Redesigning a nanobody against an anti-sigma factor antagonist

The target is an anti-sigma factor antagonist from Streptosporangiaceae: MDPSSCTHPLWMVCRVTGEVDIATAHALREHLLTALDQPGHRILLDLSAVTFMDASGLDVLVFVKRMAVRRGGALRLLAPPAAICRLLTASGLLGHFAMSHELEAPEQTELILPAT

The starting nanobody, numbered sequentially along its chain: QVQLVESGGGLVQSGDSLRLSCTASGRTSSIFFMGWYRQAPGKRRELVADISHSGWTDYADSVKGRFTISRDNTKDTVYLQMNSLKPEDTAVYYCNAEVLPSLTDYWGKGTQVTVSS

Computed backbone of the complex, before any changes:
Amino acid sequence: MDPSSCTHPLWMVCRVTGEVDIATAHALREHLLTALDQPGHRILLDLSAVTFMDASGLDVLVFVKRMAVRRGGALRLLAPPAAICRLLTASGLLGHFAMSHELEAPEQTELILPAT
Amino acid sequence: QVQLVESGGGLVQSGDSLRLSCTASGRTSSIFFMGWYRQAPGKRRELVADISHSGWTDYADSVKGRFTISRDNTKDTVYLQMNSLKPEDTAVYYCNAEVLPSLTDYWGKGTQVTVSS
């Protein structure tokens, strides 16, 4: 165990690739809930490779954030594409998510969503 | 704005079941979460169960396996099936809705559940 790693907040970095819609939202939800089972319950969700998201993706983001906060952790969005930021704005949810634009944390899991 | 009306509370014996209902009215198309909280005398209000618009649920550890939340979006109604009730489940049960935009909380007036030993 590296003593310096014990003094840094640890984020589980999860990268998602593909389209988030009604057909794929369940898989994303399950992946992120599994990631929350890590100590600290903190997820940094890398959205940079997401090519589409609709309201079912918003459902996942809100639900997983609630689960994270309830467990004393957090959900932070990394590099959400402009389309996702517009979706969040239209839903009144933009201020509910902390965001970053550059990855500074070590790695990580990846979910590549199946074609629908 | 959303109004919430609970029903189904009452006095029962340990081991009995009850089913609570909560019906929402008003701008119900914007409801994102519905759920149940409870507050016993001298204690803080605590989550019992909630359910998202998509049907995803979460439960307090103390009720897992005994309570089931469900939602009928065609009636804007959420149900809490409470099985194997214990005296420690005695509380006022409050319906909650969180509504877009901004996930604003709305609360019902509460319904008393009393479980005698």
């Amino acid at each position: 165990m590296d003593p310096s790693s014990c003094t840094h907040p640890l984020w589980m970095v999860c990268r998602v690739t593909g389209e988030v819609d009604i057909a794929t939202a369940h898989a994303l939800r399950e992946h992120l809930l599994t990631a929350l089972d890590q100590p600290g319950h903190r997820i940094l969700l890398d959205l940079s490779a997401v090519t589409f998201m609709d309201a079912s993706g918003l459902d996942v983001l809100v639900f997983v954030k609630r689960m994270a906060v309830r467990r004393g952790g957090a959900l932070r969005l990394l590099a959400p594409p402009a389309a996702i930021c517009r979706l969040l704005t239209a839903s009144g949810l933009l201020g509910h998510f902390a965001m970053s634009h550059e990855l500074e944390a070590p790695e990580q899991t990846e979910l590549i969503l199946p074609a629908t | 704005q959303v109004q919430l009306v609970e029903s189904g509370g009452g006095l029962v014996q340990s081991g009995d079941s009850l089913r609570l209902s909560c019906t929402a009215s008003g701008r119900t198309s914007s409801i994102f979460f519905m759920g149940w909280y409870r507050q016993a005398p001298g204690k803080r209000r605590e989550l019992v169960a909630d359910i998202s618009h998509s049907g995803w649920t979460d439960y307090a550890d103390s009720v897992k396996g005994r309570f089931t939340i469900s939602r009928d979006n065609t009636k804007d109604t959420v149900y809490l099936q409470m099985n194997s009730l214990k005296p420690e489940d005695t509380a006022v049960y409050y319906c909650n809705a969180e509504v877009l935009p901004s996930l604003t909380d709305y609360w019902g007036k509460g319904t008393q559940v009393t479980v005698s030993s």

All the structures and binding effects here, however believable, are computed rather than measured.

What does S54->N do in the binder's CDR2? Computed binding goes up, and this becomes the baseline, the design that further replacements are made on. Serine hydrogen-bonds to the target's D59, while asparagine rests against it. Trading a hydrogen bond for a slightly larger side chain may improve the fit, though the contacts don't settle why.

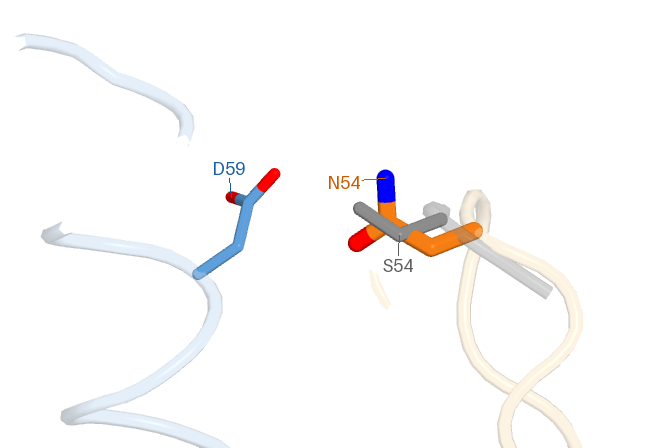
S54->N beside the target's D59, with the old side chain gray, the new one orange and target residues blue. Only one of the repeated predictions is pictured each time, with dashes for its possible hydrogen bonds; the description keeps to bonds found in a majority of the models.

How does L100->D fare in CDR3? The modelled interaction gets much weaker, so leucine stays. It lies against the target's L93, whereas aspartate finds no lasting partner, probably because a charge suits that greasy surface poorly. The binder's H53 also slips off the target's D59, and new polar contacts with the target's R66 and R71 don't compensate.

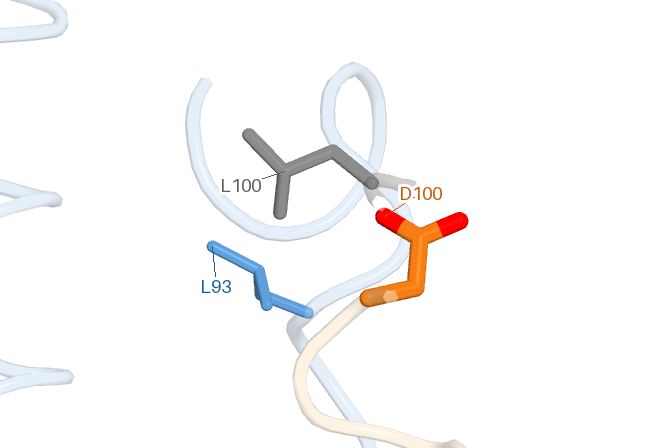
L100->D and the target's L93.

What about D50->Q in CDR2? Computed binding is essentially unchanged, and the baseline keeps aspartate. Its salt bridge with the target's R66 becomes a hydrogen bond, which suggests that a neutral polar partner serves about as well here.

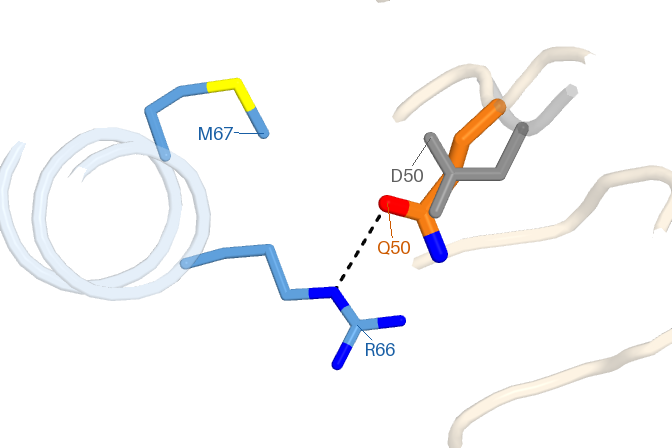
D50->Q with the target's R66 and M67.

What happens with D58->M, also in CDR2? The design is less likely to bind, by the model, and is set aside. Aspartate touches the target's M67 and forms a salt bridge with R70. Methionine spreads over F63, R66 and M67, but that wider contact apparently cannot make up for the lost charge pair.

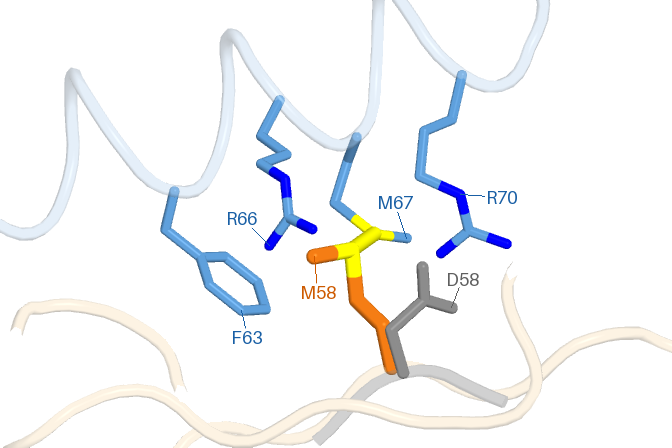
D58->M among the target's F63, R66, M67 and R70.

Where does W56->E in CDR2 lead? Computed binding drops sharply, and tryptophan is retained. Its broad ring covers the target's R29, D59, V60 and F63, while the glutamate variant cannot be placed on the target reliably. Losing that cover and bringing a negative charge near D59 could both contribute.

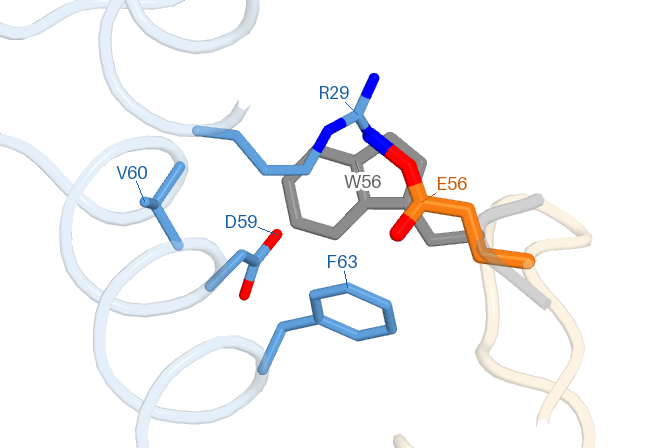
W56->E with the target's R29, D59, V60 and F63.

How does the binder respond to D58->Y? The modelled interaction gets weaker, leaving the baseline as it is. Tyrosine keeps contact with the target's M67 and hydrogen-bonds to R71, but the salt bridge with R70 is gone, again a likely cost. The binder's Y37, D50 and S52 gain contacts, while its H53 and L100 lose their hold on the target's D59 and L93.

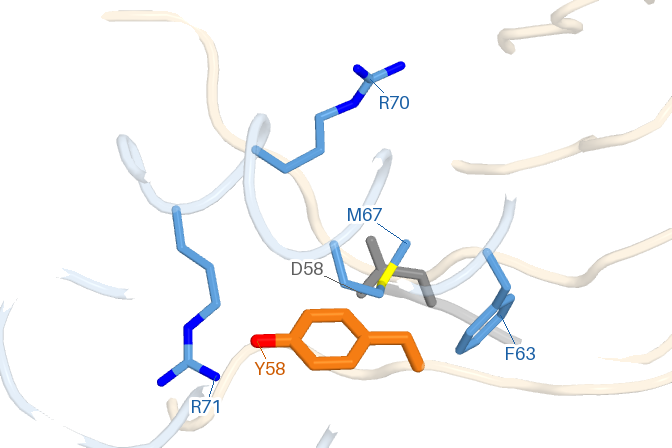
D58->Y near the target's F63, M67, R70 and R71.

And W56->Y? By the model, this variant is far less likely to bind, and it is dropped. Tyrosine reaches the same target residues, R29, D59, V60 and F63, and a hydrogen bond to D59 passes from the binder's H53 to its S52. Such similar contacts hardly explain the loss, although tryptophan's larger ring may fill the site better.

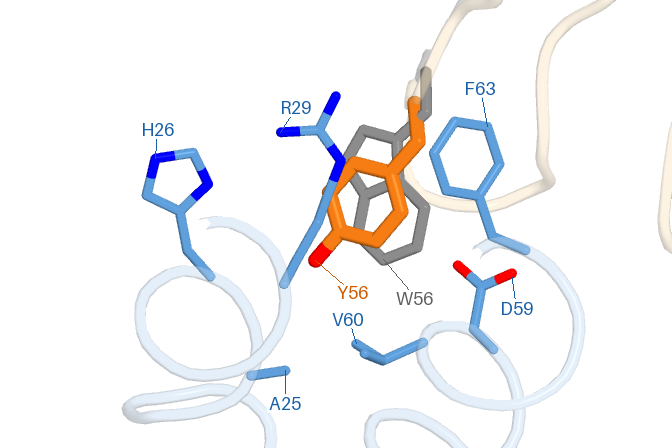
W56->Y with target residues including R29, D59, V60 and F63.

What comes of N54->Y? Computed binding falls steeply, so asparagine remains. It sits against the target's D59, but with tyrosine the model finds no convincing arrangement of the complex. Since serine and asparagine both fit, the ring may simply be too bulky.

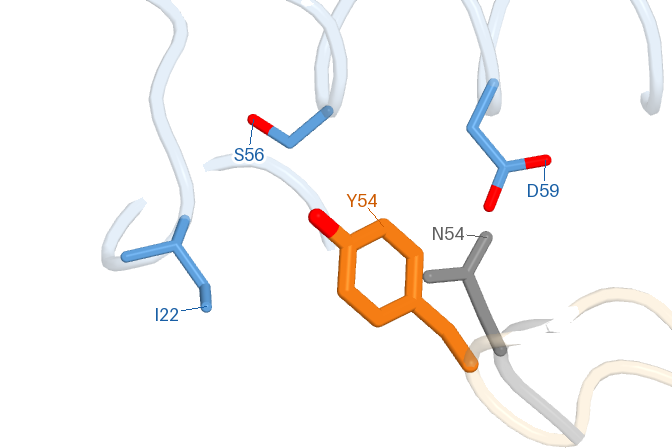
N54->Y near the target's I22, S56 and D59.

What is the effect of P101->A in CDR3? The modelled interaction weakens, and proline is kept. It only grazes the target's S91, G92 and L93, and alanine still brushes S91 and G92. So small a difference says little, but proline's rigid backbone may help shape the loop.

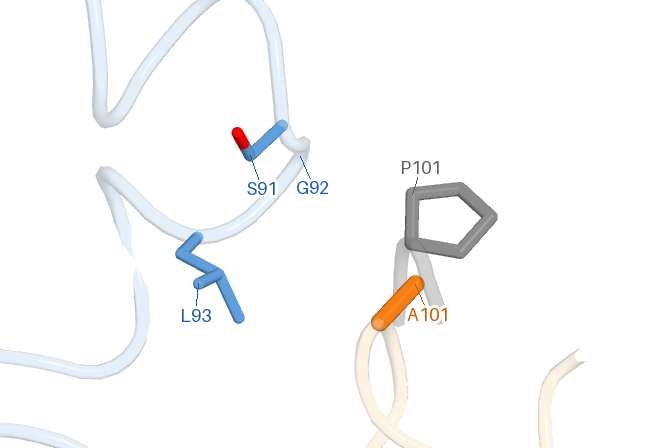
P101->A beside the target's S91, G92 and L93.

How does F32->L in CDR1 turn out? Computed binding goes down, and the baseline holds. Phenylalanine lies across the target's D59 and V62, while leucine reaches only V62. Being hydrophobic seems insufficient without the ring's breadth.

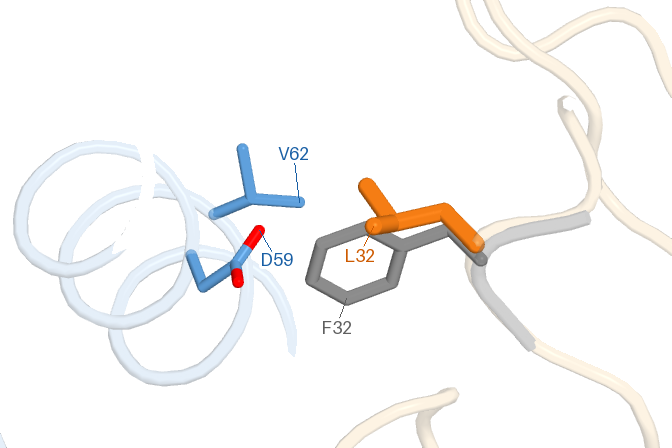
F32->L with the target's D59 and V62.

What about its neighbour, with F33->Y? The design is more likely to bind, by the model, and becomes the new baseline. Phenylalanine touches the target's V62, F63 and R66, whereas tyrosine settles on R66 alone. Over in CDR3, the binder's S102 gains a hydrogen bond between its backbone and that of the target's S91, so the benefit may come from a shift in how the nanobody sits.

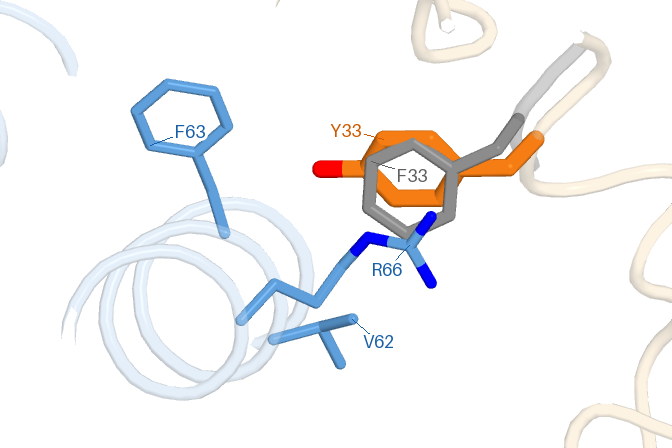
F33->Y with the target's V62, F63 and R66.

What does Y33->Q + W56->V + S102->Q do across the three CDRs? The modelled interaction gets far weaker, and none of these is carried forward. In the baseline, Y33 meets the target's R66, W56 covers the patch around V60 and F63, and S102 hydrogen-bonds to S91, G92 and H96. The variant has no dependable bound structure. Earlier rounds make the loss of tryptophan a suspect, but the effects cannot be separated.

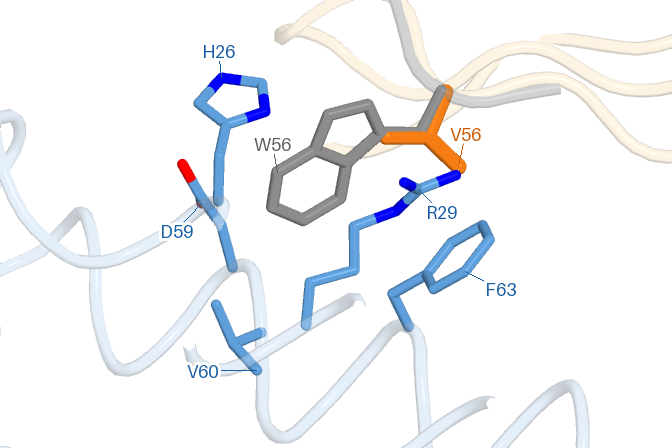
W56->V, with the variant laid onto the earlier design's pose, near the target's H26, R29, D59, V60 and F63.

How does D58->V do? Computed binding goes down a long way, and aspartate stays. Valine contacts the target's F63 and M67 but, like methionine and tyrosine, offers R70 no salt bridge. The binder's Y33 picks up the target's F63, while its S102 loses the backbone bond to S91, which may add to the cost.

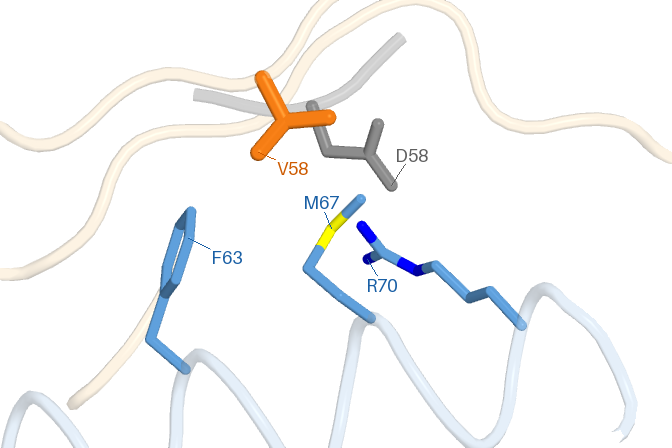
D58->V with the target's F63, M67 and R70.

What follows from Y33->F + S52->T + E98->R? Binding becomes much less likely, by the model, so the baseline is unchanged. F33 returns to the target's V62 and F63 alongside R66, and T52 reaches F63, where serine had no stable contact. In CDR3, R98 replaces a salt bridge to the target's R66 with a like charge, and S102 loses its bonds to the target's S91 and G92. Repulsion is a plausible cause, but this round also undoes the favorable tyrosine.

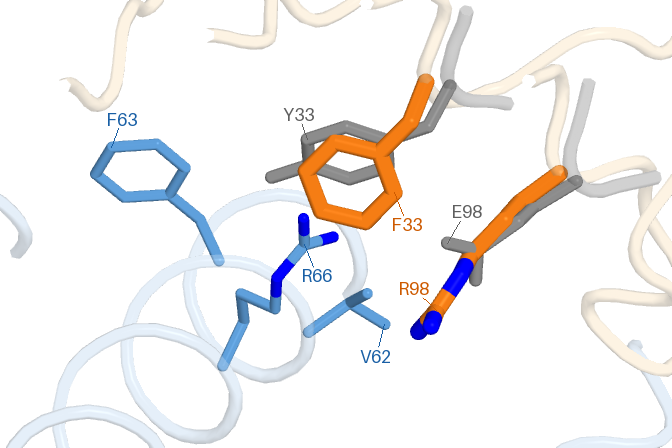
Y33->F and E98->R with the target's V62, F63 and R66.

What does S30->G in CDR1 bring? The modelled interaction stays about the same, and the baseline keeps serine. Neither residue makes lasting contact with the target, which fits the lack of effect.

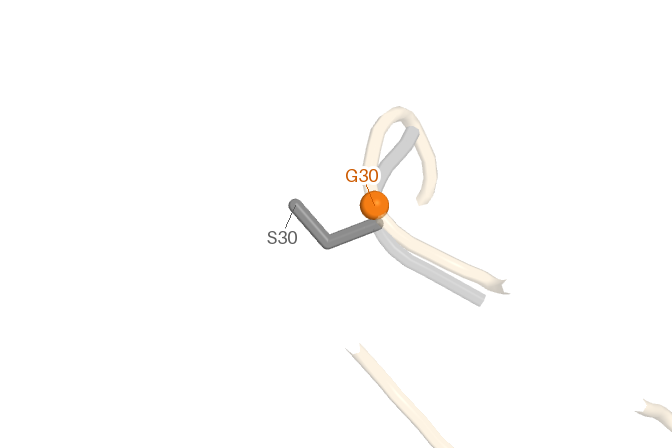
S30->G, with no target residue close enough to be drawn.

How does L100->N fare? Computed binding declines, and leucine remains. Asparagine only skims the target's S91 and L93, where leucine sat firmly against L93. The binder's L103 gains contact with the target's H96, but its S102 lets go of S91 and G92. Together with the aspartate result, this points to a need for a hydrophobic side chain.

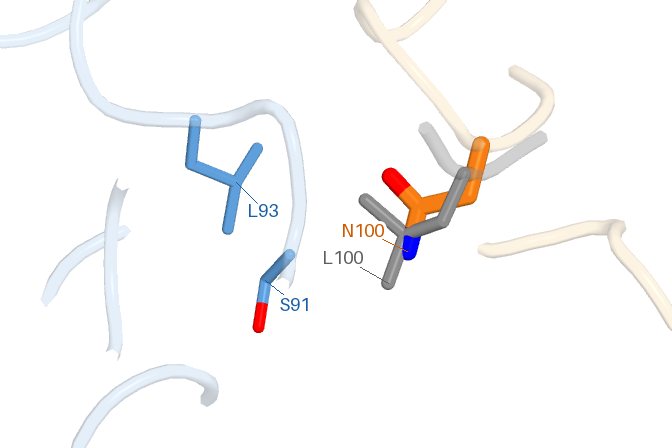
L100->N beside the target's S91 and L93.

What happens with S52->T + E98->Q + S102->G? The modelled interaction gets stronger, and all three enter the baseline. T52 adds contact with the target's F63, and Q98 holds R66 by a hydrogen bond in place of the salt bridge. G102 gives up serine's bond to the target's G92 but keeps the backbone bonds to S91 and H96. The binder's P101 and L103 now settle against S91 and H96 respectively, perhaps because glycine lets the loop lie closer. No single replacement can be credited.

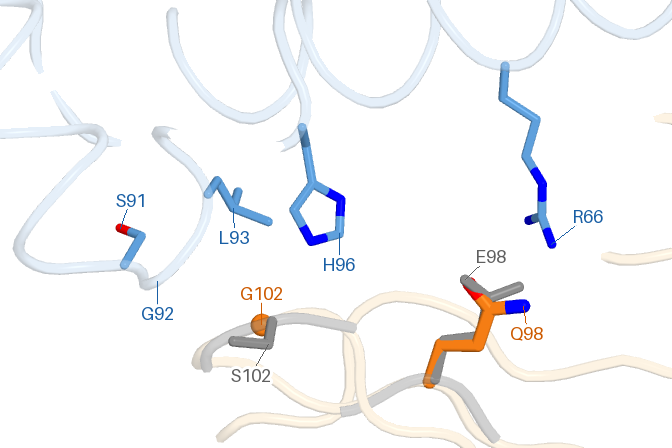
S102->G and E98->Q with the target's R66, S91, G92, L93 and H96.

And what of S29->F + S30->G + Q98->E? Computed binding goes down, and the baseline stands. The two CDR1 positions stay clear of the target before and after. E98 restores the salt bridge with the target's R66, while the binder's L103 loses contact with H96. The cause is not isolated, but regaining a salt bridge evidently does not guarantee a better design.

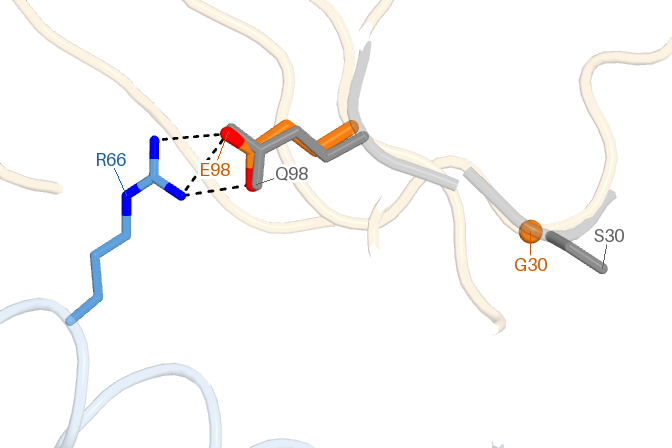
Q98->E and S30->G, with the target's R66.

The best design overall carries F33->Y + S52->T + S54->N + E98->Q + S102->G. Its computed binding is far above that of the start, and the model is confident in its interface.

Its sequence: QVQLVESGGGLVQSGDSLRLSCTASGRTSSIFYMGWYRQAPGKRRELVADITHNGWTDYADSVKGRFTISRDNTKDTVYLQMNSLKPEDTAVYYCNAQVLPGLTDYWGKGTQVTVSS

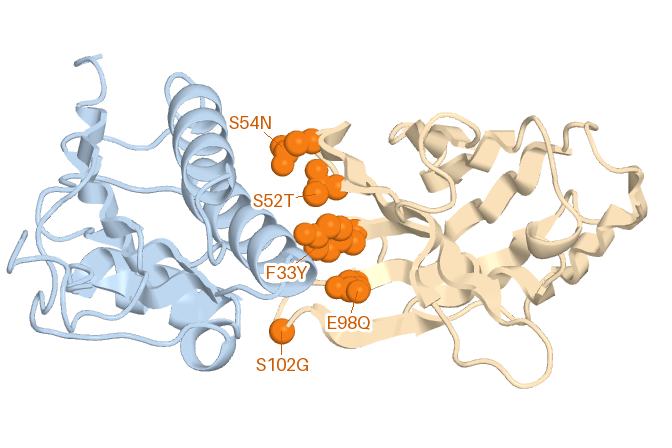
The whole final complex, with the target pale blue, the binder pale orange and the side chains that differ from the start as orange spheres.

On this mostly helical face of the target, the predictions favor broad aromatic cover. The binder's W56 spans the target's H26, R29, D59, V60 and F63, and even tyrosine is a poor substitute. The binder's F32 covers D59 and V62, with T52 against F63 and H53 hydrogen-bonded to D59. Nearby binder position 54 does best with asparagine and appears not to tolerate a bulky ring.

Around the target's arginines, the predictions favor a negative charge at binder position 58 to pair with R70, which the framework's L47 also touches. The target's R66 takes the ring of Y33 and polar partners at binder positions 37, 50 and 98. Glutamine is acceptable at 50 or 98, while a positive charge at 98 is probably best avoided.

In CDR3, the predictions favor leucine at 100 against the target's L93, proline at 101, and a backbone at 102 that can hydrogen-bond to S91 and H96, with the binder's L103 resting on L93 and H96. The clearest things to avoid are shrinking W56, removing the charge from D58 and making L100 polar.